The target was a DUF6194 domain-containing protein from Deinococcus, possibly a single domain of it, with this sequence: MNEEELLSTLFALFPHAVKVTSGGTTFWFAAGDRRQMMPFLTLVTDDEHDAASNLGRPGVYRLNVGLSADEYRGRFGPPPPALGDGQTAVPGHDPAALDVLMPHPVYSALYWACVLSPSPATLARLTPLLLAAYDRASRRVRSGT

The starting binder was an antibody Fv, with heavy and light variable domains: VH: QVQLQESGPGLVAPSQSLSITCTVSGFSLTSFDVNWVRQPPGKGLEWLGMITGDDGAAYNSALKSRLSISKDNSKSQVFLKMNSLHTDDTARYYCARPAHKAFDYWGQGTTLTVSS VL: DIVLTQSPASLSASVGETVTITCRASGNVGNFLAWYQQKQGKSPQLLVYYASKLADGVPSRFSGSGSGTQYSLKINSLQPEDFGSYYCQHNYGFRGTFGGGTKLEIK

The two are predicted to dock like this:
């Protein structure tokens, strides 16, 4: 789906989320979480900060989501250790592949996953993960601010 | 009230390992990130890494092979471990809590001297 | 990684003067730019977040501005307590990066 269709869907799912756009990245925070540094969702449209996914291709973008440790491990196994390497890709995954949920090529040790330019069907299948990420972020706002 | 306090060994020999503890109060480690920053004498601030409420971690790329950050949520403690110490690791070490995409709460810092 | 280049590295000024410190980023950091003051022997203290928002308790003589890759901290009518070191920081993409610092000394 194109970027405008994706954004329309995300606005419908998260009408109260706080959004901050900076260059080619939109950061999505839980309602009332204007003071936290932890987005639950990001949308990236260029390679300015990392080039792992080759976002220079026309119409390609990367939707990133923070998973729980259990969600991440259940889908991908443990992430690579945060110590001892400088890798930008998780073995067995192509960070430039479209329409496939995969470990985030930079932030897998933070339990982040991504999908490039998802189809409507793929986004529908991922919606429970997006809703769970929002719910976790919302609980943090209520408990910690 | 939010507080962070660092404690560490003070003096360590080269090639040994460092462990510094950040003890926090006034917030839960399951809800907030904790960041580590150091400052060599007479020099600027250097970000070292962070740990999230869900135990995710990220590190300064130049130091990644030597750093480990862990925590004990029940004790309200965050641990910075650094292996293979050099004299260049002599610095004041801080823990900080982020807010507003910035660090609004800092500990007092603890000085580490790496000397033979 | 986005590198922050702070200028000047040091600055001498008199009480009552207005000074401006600049921070240039190697890539767009958006509004995720902060400024800190550090007095000798003390922890850094947050002055400005989101490029232009003053932290609680910071005097209105401080102001931050800028966008994209160019940012500034302005201090109007310097007071004796304003002398010390100043750092910019971005927090784009879960990594904190600091500028090299600016030492503000009394002339």
């Amino acid at each position: 789906m194109n970027e405008e269709e994706l954004l329309s869907t995300l606005f419908a799912l998260f009408p109260h989320a706080v959004k901050v756009t900076s260059g080619g990245t939109t950061f999505w925070f839980a309602a009332g979480d204007r003071r936290q540094m932890m987005p639950f969702l990001t949308l990236v449209t260029d390679d300015e900060h990392d080039a792992a996914s080759n976002l220079g291709r026309p119409g390609v973008y990367r939707l990133n989501v923070g998973l729980s440790a259990d969600e991440y491990r259940g889908r991908f196994g443990p992430p690579p250790p945060a110590l001892g390497d400088g890798q930008t890709a998780v073995p067995g995954h192509d960070p430039a592949a479209l329409d496939v949920l995969m470990p985030h090529p930079v932030y897998s040790a933070l339990y982040w996953a991504c999908v490039l330019s998802p189809s409507p069907a793929t986004l529908a299948r991922l919606t429970p993960l997006l809703l769970a990420a929002y719910d976790r972020a919302s609980r943090r706002v209520r408990s910690g601010t | 009230q939010v507080q962070l306090q660092e404690s560490g060994p003070g003096l360590v020999a080269p090639s040994q390992s460092l462990s510094i503890t950040c003890t926090v109060s006034g917030f839960s480690l399951t809800s907030f990130d904790v960041n580590w920053v150091r400052q060599p004498p007479g020099k600027g601030l250097e970000w070292l890494g962070m740990i999230t409420g869900d135990d995710g971690a990220a590190y300064n790329s130049a130091l990644k092979s030597r750093l480990s950050i862990s925590k004990d949520n029940s004790k309200s403690q965050v641990f910075l471990k650094m292996n293979s110490l050099h004299t260049d690791d002599t610095a004041r070490y801080y823990c900080a809590r982020p807010a507003h995409k910035a660090f609004d709460y800092w500990g007092q810092g603890t000085t580490l001297t790496v000397s033979s | 990684d986005i590198v922050l280049t702070q200028s000047p590295a040091s600055l001498s000024a008199s009480v009552g003067e207005t000074v401006t410190i600049t921070c240039r980023a190697s890539g767009n950091v958006g509004n995720f730019l902060a400024w800190y003051q550090q007095k000798q022997g003390k922890s850094p203290q947050l002055l400005v977040y989101y490029a232009s928002k003053l932290a609680d308790g910071v005097p209105s003589r401080f102001s931050g501005s800028g966008s994209g890759t160019q940012y500034s901290l302005k201090i109007n009518s310097l007071q004796p307590e304003d002398f010390g070191s100043y750092y910019c920081q971005h927090n784009y993409g879960f990594r904190g990066t600091f500028g090299g610092g600016t030492k503000l000394e009394i002339k």

The site spanned a sheet bearing target Ser22, Thr25 and Phe27, loops around Arg35, His49 and Tyr107, and a helix bearing Arg140 and Ser143. At the start, the heavy chain lay mainly against Arg35, Met37 and the helix. The light chain covered the sheet and His49, and both chains reached the loop from Tyr107 to Leu110.

Residues are numbered sequentially along each chain, with binder residues marked heavy or light. All structures and outcomes here are a model's predictions, unverified by measurement.

## Mutant 1: light 32

The first mutant had tyrosine in place of light Phe32, a CDR-L1 residue that rested on target Phe27. Assessed against the target, it showed a predicted loss in affinity, and the starting design was retained. The model could not place the complex reliably, so no new contacts could be read. The added hydroxyl may have been hard to accommodate against a nonpolar patch.

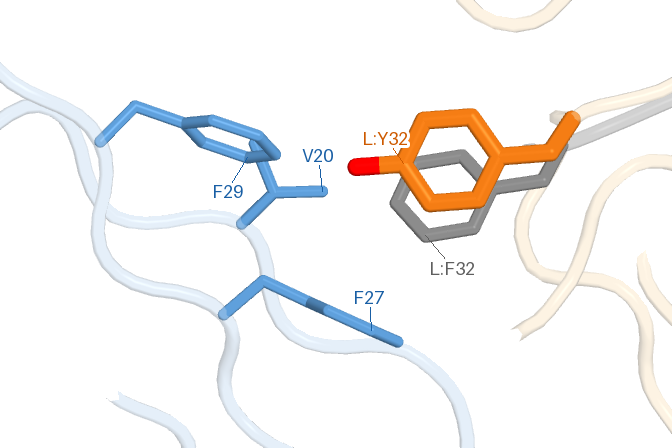
Tyrosine in place of light Phe32 near target Val20, Phe27 and Phe29, with the old side chain gray, the new one orange and the target's residues blue. In every panel, a dashed line is a polar contact in that particular model; only those that persist from model to model count as bonds in the text.

## Mutant 2: heavy 32 and light 31

Tryptophan went in place of heavy Phe32, which lay against target Gly144, and threonine in place of light Asn31, which grazed target Ser22. What the pair produced was tighter predicted binding, and it became the best design so far.

Heavy Trp32 leaned on target Arg35, while light Thr31 still only grazed Ser22. Light Asp1 gained contact with target Asp85, and light Tyr50 a hydrogen bond to target Gln36. A broad aromatic ring suits an arginine neighbor, but the gain could not be assigned to either substitution alone.

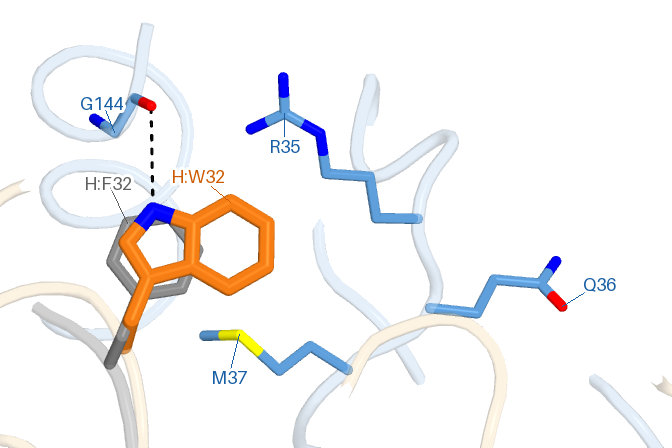
Tryptophan in place of heavy Phe32, with target Arg35, Gln36, Met37 and Gly144.

## Mutant 3: heavy 100

Heavy His100, in CDR-H3, lay against target Arg34, hydrogen-bonded to its backbone, and paired backbone to backbone with Arg35. With glycine in place of His100, the predicted verdict for binding was impairment, and the change was dropped. No dependable pose emerged. Glycine probably gave up useful side-chain contact and loosened a loop whose backbone had to align with the target's.

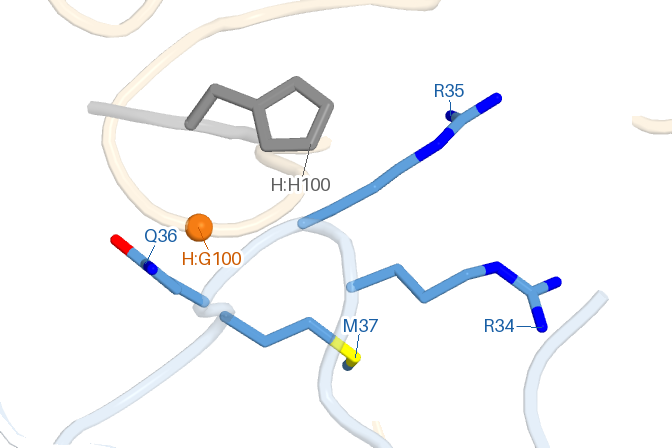
Glycine in place of heavy His100, with target Arg34, Arg35, Gln36 and Met37.

## Mutant 4: heavy 100

This mutant put tyrosine in place of heavy His100, the residue engaging target Arg34 and Arg35. It showed essentially no change in predicted affinity, so histidine stayed. Tyr100 kept the backbone pairing with Arg35 and rested against that residue instead of Arg34. Set beside glycine, this suggested that a substantial side chain mattered more than histidine specifically.

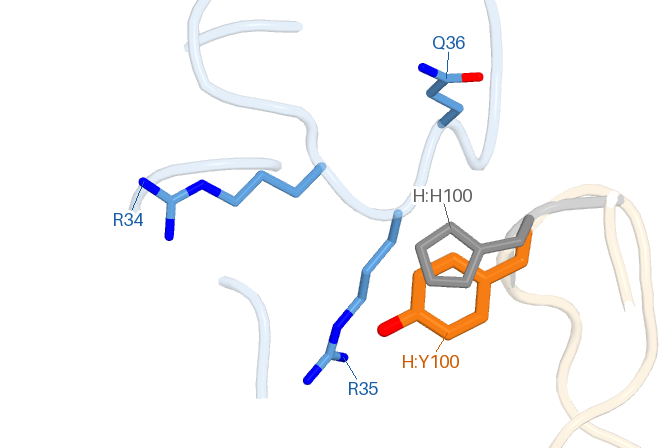
Tyrosine in place of heavy His100, with target Arg34, Arg35 and Gln36.

## Mutant 5: heavy 98

Tyrosine went in place of heavy Pro98, a CDR-H3 residue then in faint contact with target Met37. What this produced was far weaker predicted binding, and it was discarded. The complex could not be modelled with confidence. Proline restricts the backbone and takes up little room, so tyrosine may have disturbed the loop's shape, crowded it, or both.

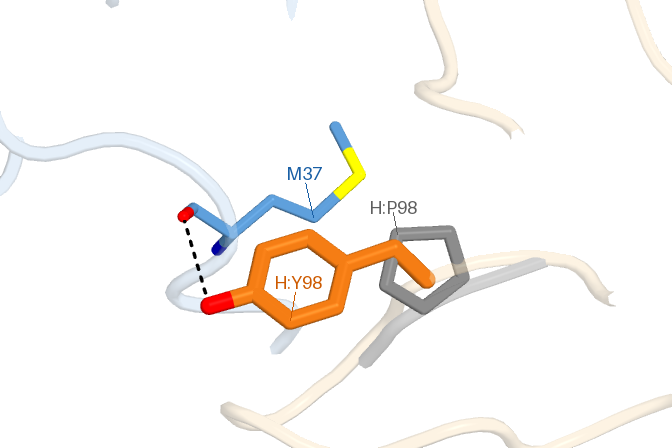
Tyrosine in place of heavy Pro98, with target Met37.

## Mutant 6: heavy 30 and 54

Valine went in place of heavy Thr30, which brushed target Arg140, and asparagine in place of heavy Asp54, which formed a salt bridge with that arginine. The computed verdict for binding was impairment, and neither was kept. There was no trustworthy pose to inspect. Losing the negative charge beside Arg140 was a plausible cause, though the loss of threonine's hydroxyl could also have contributed.

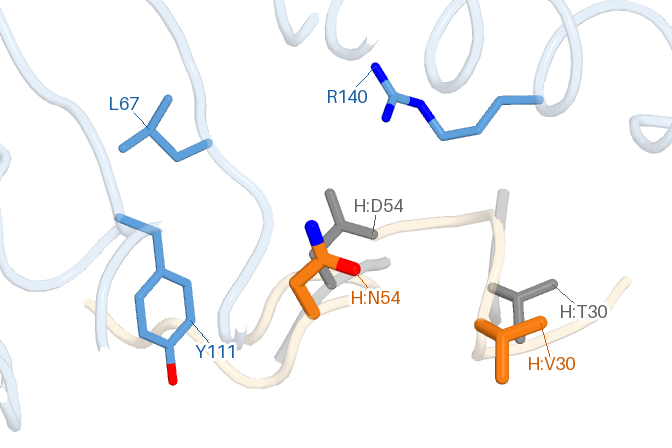
Asparagine in place of heavy Asp54 and valine in place of heavy Thr30, with target Leu67, Tyr111 and Arg140.

## Mutant 7: light 93

This mutant had methionine in place of light Gly93, a CDR-L3 residue whose backbone hydrogen-bonded to target Tyr107. It showed a predicted gain in affinity and became the best design so far.

Met93 nestled among target Phe27, Pro39, Thr42, Tyr107 and Trp112, and light Tyr92 settled against target Thr25. The flexible, nonpolar side chain apparently filled a largely hydrophobic pocket that glycine had left empty. That seemed to outweigh the loss of hydrogen bonds from light 93 to Tyr107, light Asn28 to His49 and light Tyr92 to Ser22, and of the contact between light Asp1 and Asp85.

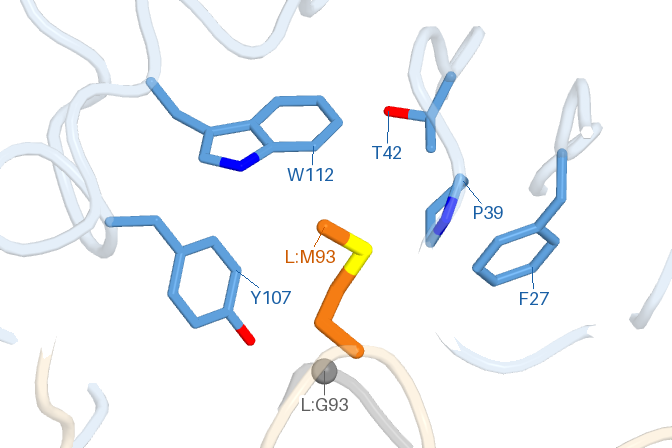
Methionine in place of light Gly93, with target Phe27, Pro39, Thr42, Tyr107 and Trp112.

## Mutant 8: heavy 57 and light 94

Leucine went in place of heavy Ala57, which skimmed target Ala82 and Leu110, and tryptophan in place of light Phe94, which sat against target Leu110 and Trp112. What they produced was weaker predicted binding, so both were set aside.

Leu57 remained at the margin, while Trp94 added contact with target Met38 and Tyr107. The contacts did not explain the loss, and either substitution could have been responsible.

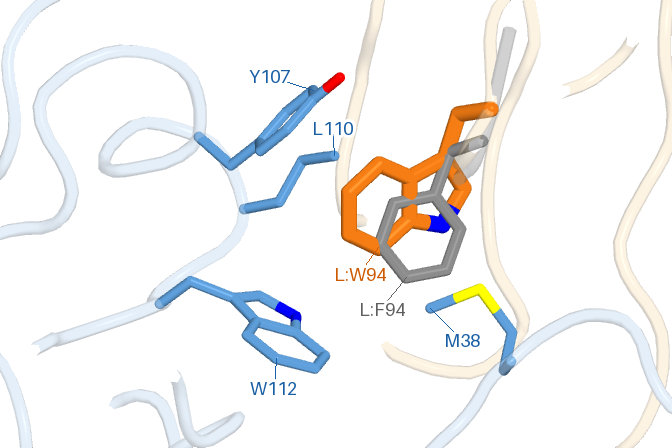
Tryptophan in place of light Phe94, with target Met38, Tyr107, Leu110 and Trp112.

## Mutant 9: heavy 101

Heavy Lys101, in CDR-H3, lay along target Met37. With glutamine in place of Lys101, the predicted verdict for binding was improvement, and this became the best design so far.

Gln101 kept that contact and hydrogen-bonded to the backbone of target Gln36 and Met37. Light Asn28 gained contact with target Glu48, while heavy Lys64 and light Ile2 stopped resting on target Leu83 and His49, respectively. An amide can both donate and accept hydrogen bonds, which probably suited the exposed backbone. Shedding a positive charge near an arginine-bearing loop may also have helped.

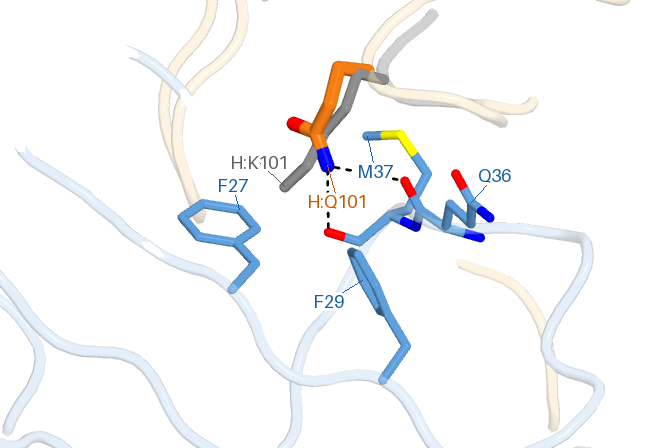
Glutamine in place of heavy Lys101, with target Phe27, Phe29, Gln36 and Met37.

## Mutant 10: heavy 31 and 33

Asparagine went in place of both heavy Ser31, whose backbone hydrogen-bonded to target Arg35, and heavy Asp33, which lightly touched target Met37 and Met38. The mutant showed a predicted gain in affinity and took over as the best design so far.

Asn31 hydrogen-bonded to target Ser143 and the backbone of Thr145, also resting on the latter, and Asn33 settled on Met37. Heavy His100 extended its backbone pairing to target Gln36, heavy Gln101 shifted its packing from Met37 to Phe27, and light Thr31 closed in on Ser22. Longer polar reach at 31 and a neutral residue beside the methionines were both plausible benefits, but they were not separated.

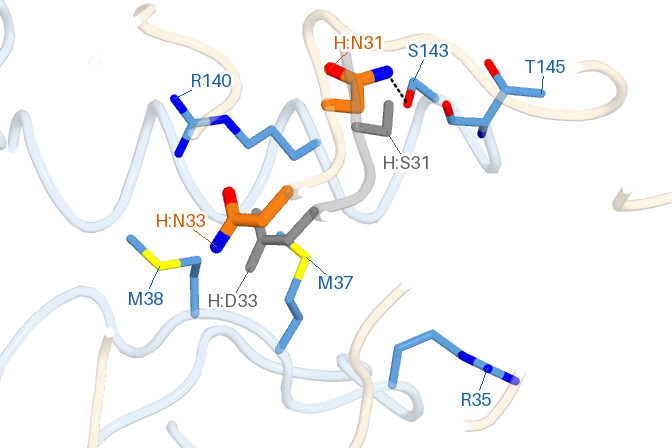
Asparagine in place of heavy Ser31 and heavy Asp33, with target Arg35, Met37, Met38, Arg140, Ser143 and Thr145.

## Mutant 11: heavy 33

Phenylalanine went in place of heavy Asn33, which rested on target Met37. What it produced was practically unaltered predicted binding, and asparagine stayed.

Phe33 reached both Met37 and Met38, and heavy Asn31 and light Met93 gained contact with target Arg140 and Met38, respectively. However, hydrogen bonds from heavy Gln101 to Gln36 and light Phe32 to Ser22 disappeared, perhaps cancelling the extra packing.

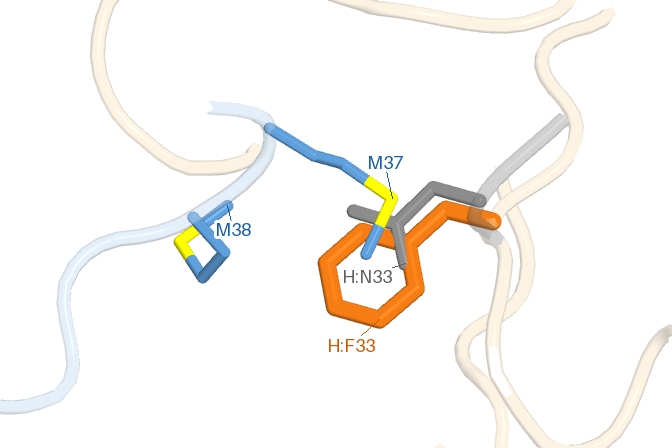
Phenylalanine in place of heavy Asn33, with target Met37 and Met38.

## Mutant 12: heavy 57 and 100

Threonine went in place of heavy Ala57, which grazed target Leu110, and tyrosine in place of heavy His100, which now ran along target Arg34 to Gln36. The computed verdict for binding was no real change, and neither was adopted.

Thr57 only skimmed Ala82 and Leu110. Tyr100 preserved histidine's hydrogen bonds and its packing on the arginines, again suggesting that either ring could serve. Hydrogen bonds from heavy Asn31 to Thr145 and light Phe32 to Ser22 were lost without evident cost.

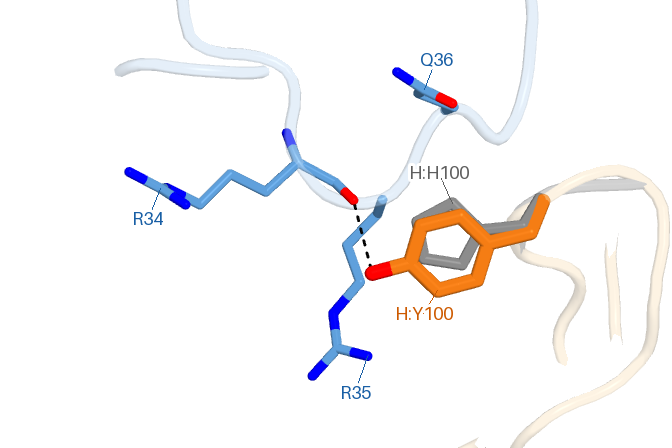
Tyrosine in place of heavy His100, with target Arg34, Arg35 and Gln36.

## Mutant 13: heavy 28

This mutant had histidine in place of heavy Ser28, a CDR-H1 residue paired backbone to backbone with target Thr145. Predicted affinity was about the same, so serine was retained. His28 kept the pairing and leaned on Thr145, while light Tyr50 gained packing on target Gln36. An interaction made through the backbone, at the very end of the target chain, probably depended little on the side chain.

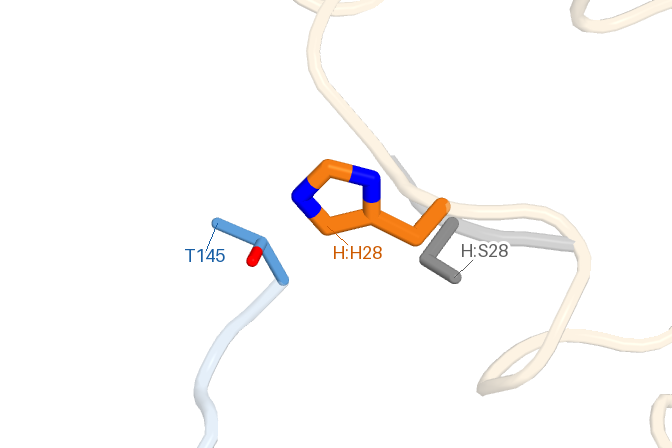
Histidine in place of heavy Ser28, with target Thr145.

## Mutant 14: heavy 33 and 56

Valine went in place of heavy Asn33, which lay on target Met37, and leucine in place of heavy Gly56, a CDR-H2 residue that brushed target Ala109 and Leu110. What they produced was weaker predicted binding, and both were rejected.

Val33 touched Met38 instead, and Leu56 lay against Leu110 and Tyr111. Heavy His100 lost its backbone pairing with Gln36, and heavy Gln101 lost both its Phe27 contact and its hydrogen bond to Met37. A looser CDR-H3 fit may have outweighed the new packing, though the responsible substitution was unclear.

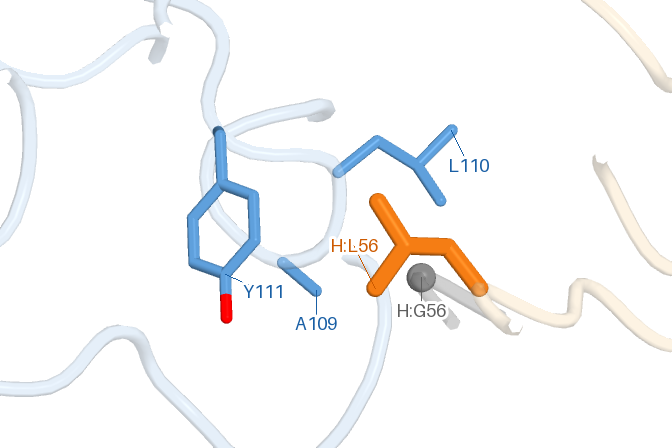
Leucine in place of heavy Gly56, with target Ala109, Leu110 and Tyr111.

## Mutant 15: heavy 56 and light 50

Proline went in place of heavy Gly56, at the edge of target Ala109 and Leu110, and serine in place of light Tyr50, which rested on target Val20 and hydrogen-bonded to Gln36. The predicted verdict for binding was little change, and the best design so far stood.

Pro56 met Leu110 and Tyr111, whereas Ser50 made no lasting contact. The contacts of heavy His100 with Gln36, heavy Gln101 with Phe27 and light Thr31 with Ser22 also diminished. Gains and losses may have balanced, or neither position mattered much.

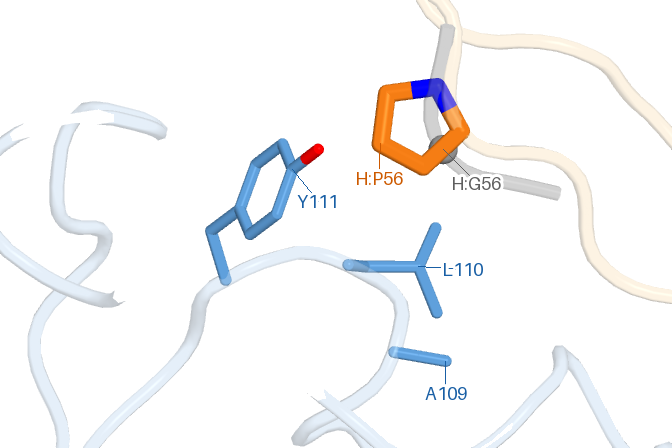
Proline in place of heavy Gly56, with target Ala109, Leu110 and Tyr111.

## Mutant 16: heavy 32

Phenylalanine returned in place of heavy Trp32, which lay against target Arg35 and Met37 and hydrogen-bonded to the backbone of Thr145. The mutant showed no appreciable change in predicted affinity, and tryptophan stayed.

Phe32 touched all the same residues without that hydrogen bond, and light Phe32 lost its backbone bond to Ser22. Either aromatic ring seemed adequate in this setting, which cautioned against crediting tryptophan alone for mutant 2.

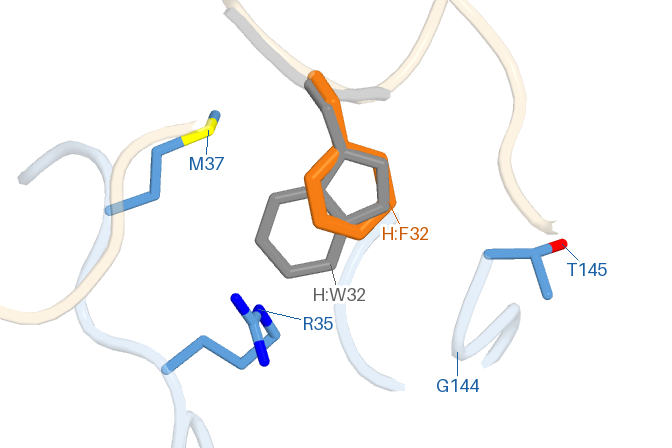
Phenylalanine in place of heavy Trp32, with target Arg35, Met37, Gly144 and Thr145.

## Mutant 17: heavy 98

Phenylalanine went in place of heavy Pro98, which now sat against target Met37. What it produced was weaker predicted binding, and proline was kept.

Phe98 still touched Met37, and light Tyr50 gained packing on Gln36. But heavy His100 lost its pairing with Gln36, heavy Gln101 left Phe27, and light Asn28 no longer rested on Glu48. Together with the tyrosine result, this suggested that compact, rigid proline helped position CDR-H3.

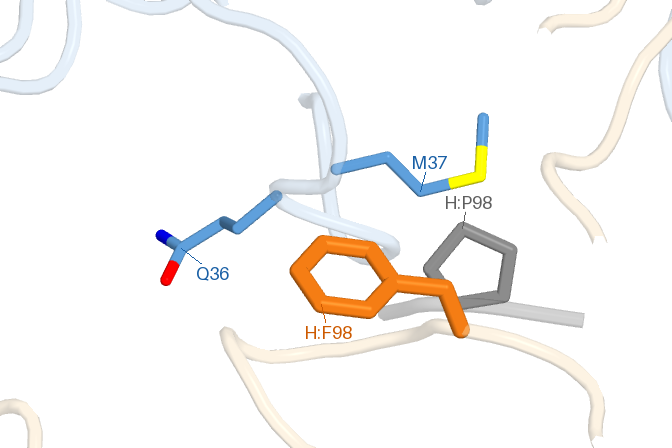
Phenylalanine in place of heavy Pro98, with target Gln36 and Met37.

## The final design

The best design overall was mutant 10, with a confidently modelled interface and far better predicted binding than the start. It carried heavy Asn31, Trp32, Asn33 and Gln101, and light Thr31 and Met93.

Its sequence was: VH: QVQLQESGPGLVAPSQSLSITCTVSGFSLTNWNVNWVRQPPGKGLEWLGMITGDDGAAYNSALKSRLSISKDNSKSQVFLKMNSLHTDDTARYYCARPAHQAFDYWGQGTTLTVSS VL: DIVLTQSPASLSASVGETVTITCRASGNVGTFLAWYQQKQGKSPQLLVYYASKLADGVPSRFSGSGSGTQYSLKINSLQPEDFGSYYCQHNYMFRGTFGGGTKLEIK

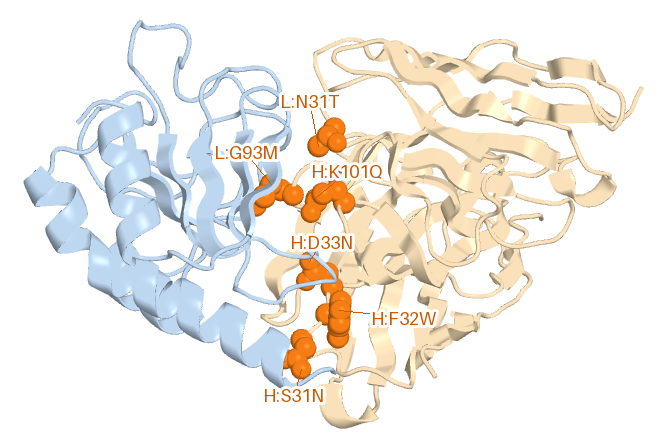
The whole final complex, with the target pale blue, the binder pale orange and the side chains that differ from the start as orange spheres.

## What this target wants

On the light chain, the predictions favored a flexible nonpolar side chain, methionine, at 93, in the pocket lined by target Phe27, Pro39, Thr42, Tyr107 and Trp112. Around it, light Phe94 covered Met38 and Leu110, light Tyr92 met Thr25 and His49, and light Phe32 lay over Val20, Ser22 and Phe27.

On the heavy chain, they favored a CDR-H3 shaped to hydrogen-bond with the target backbone from Arg34 to Met37, with proline at 98, histidine or tyrosine at 100, and neutral glutamine at 101. Heavy Asp104 supplied a salt bridge to Arg35, although heavy Arg97 left a like charge nearby. In CDR-H1, they supported an aromatic ring at 32 and asparagines at 31 and 33, with phenylalanine also tolerated at 33. Heavy Asp54 seemed worth keeping, though it was only changed in a pair and finally lay against Tyr111 instead of bridging to Arg140.

The predictions argued against aromatic rings at heavy 98, glycine at heavy 100 and tyrosine at light 32. Mutants with added bulk at heavy 28, 33, 56 or 57, or at light 94, brought no predicted gain. The model favored filling the pocket and matching the target's backbone over simply touching more surface.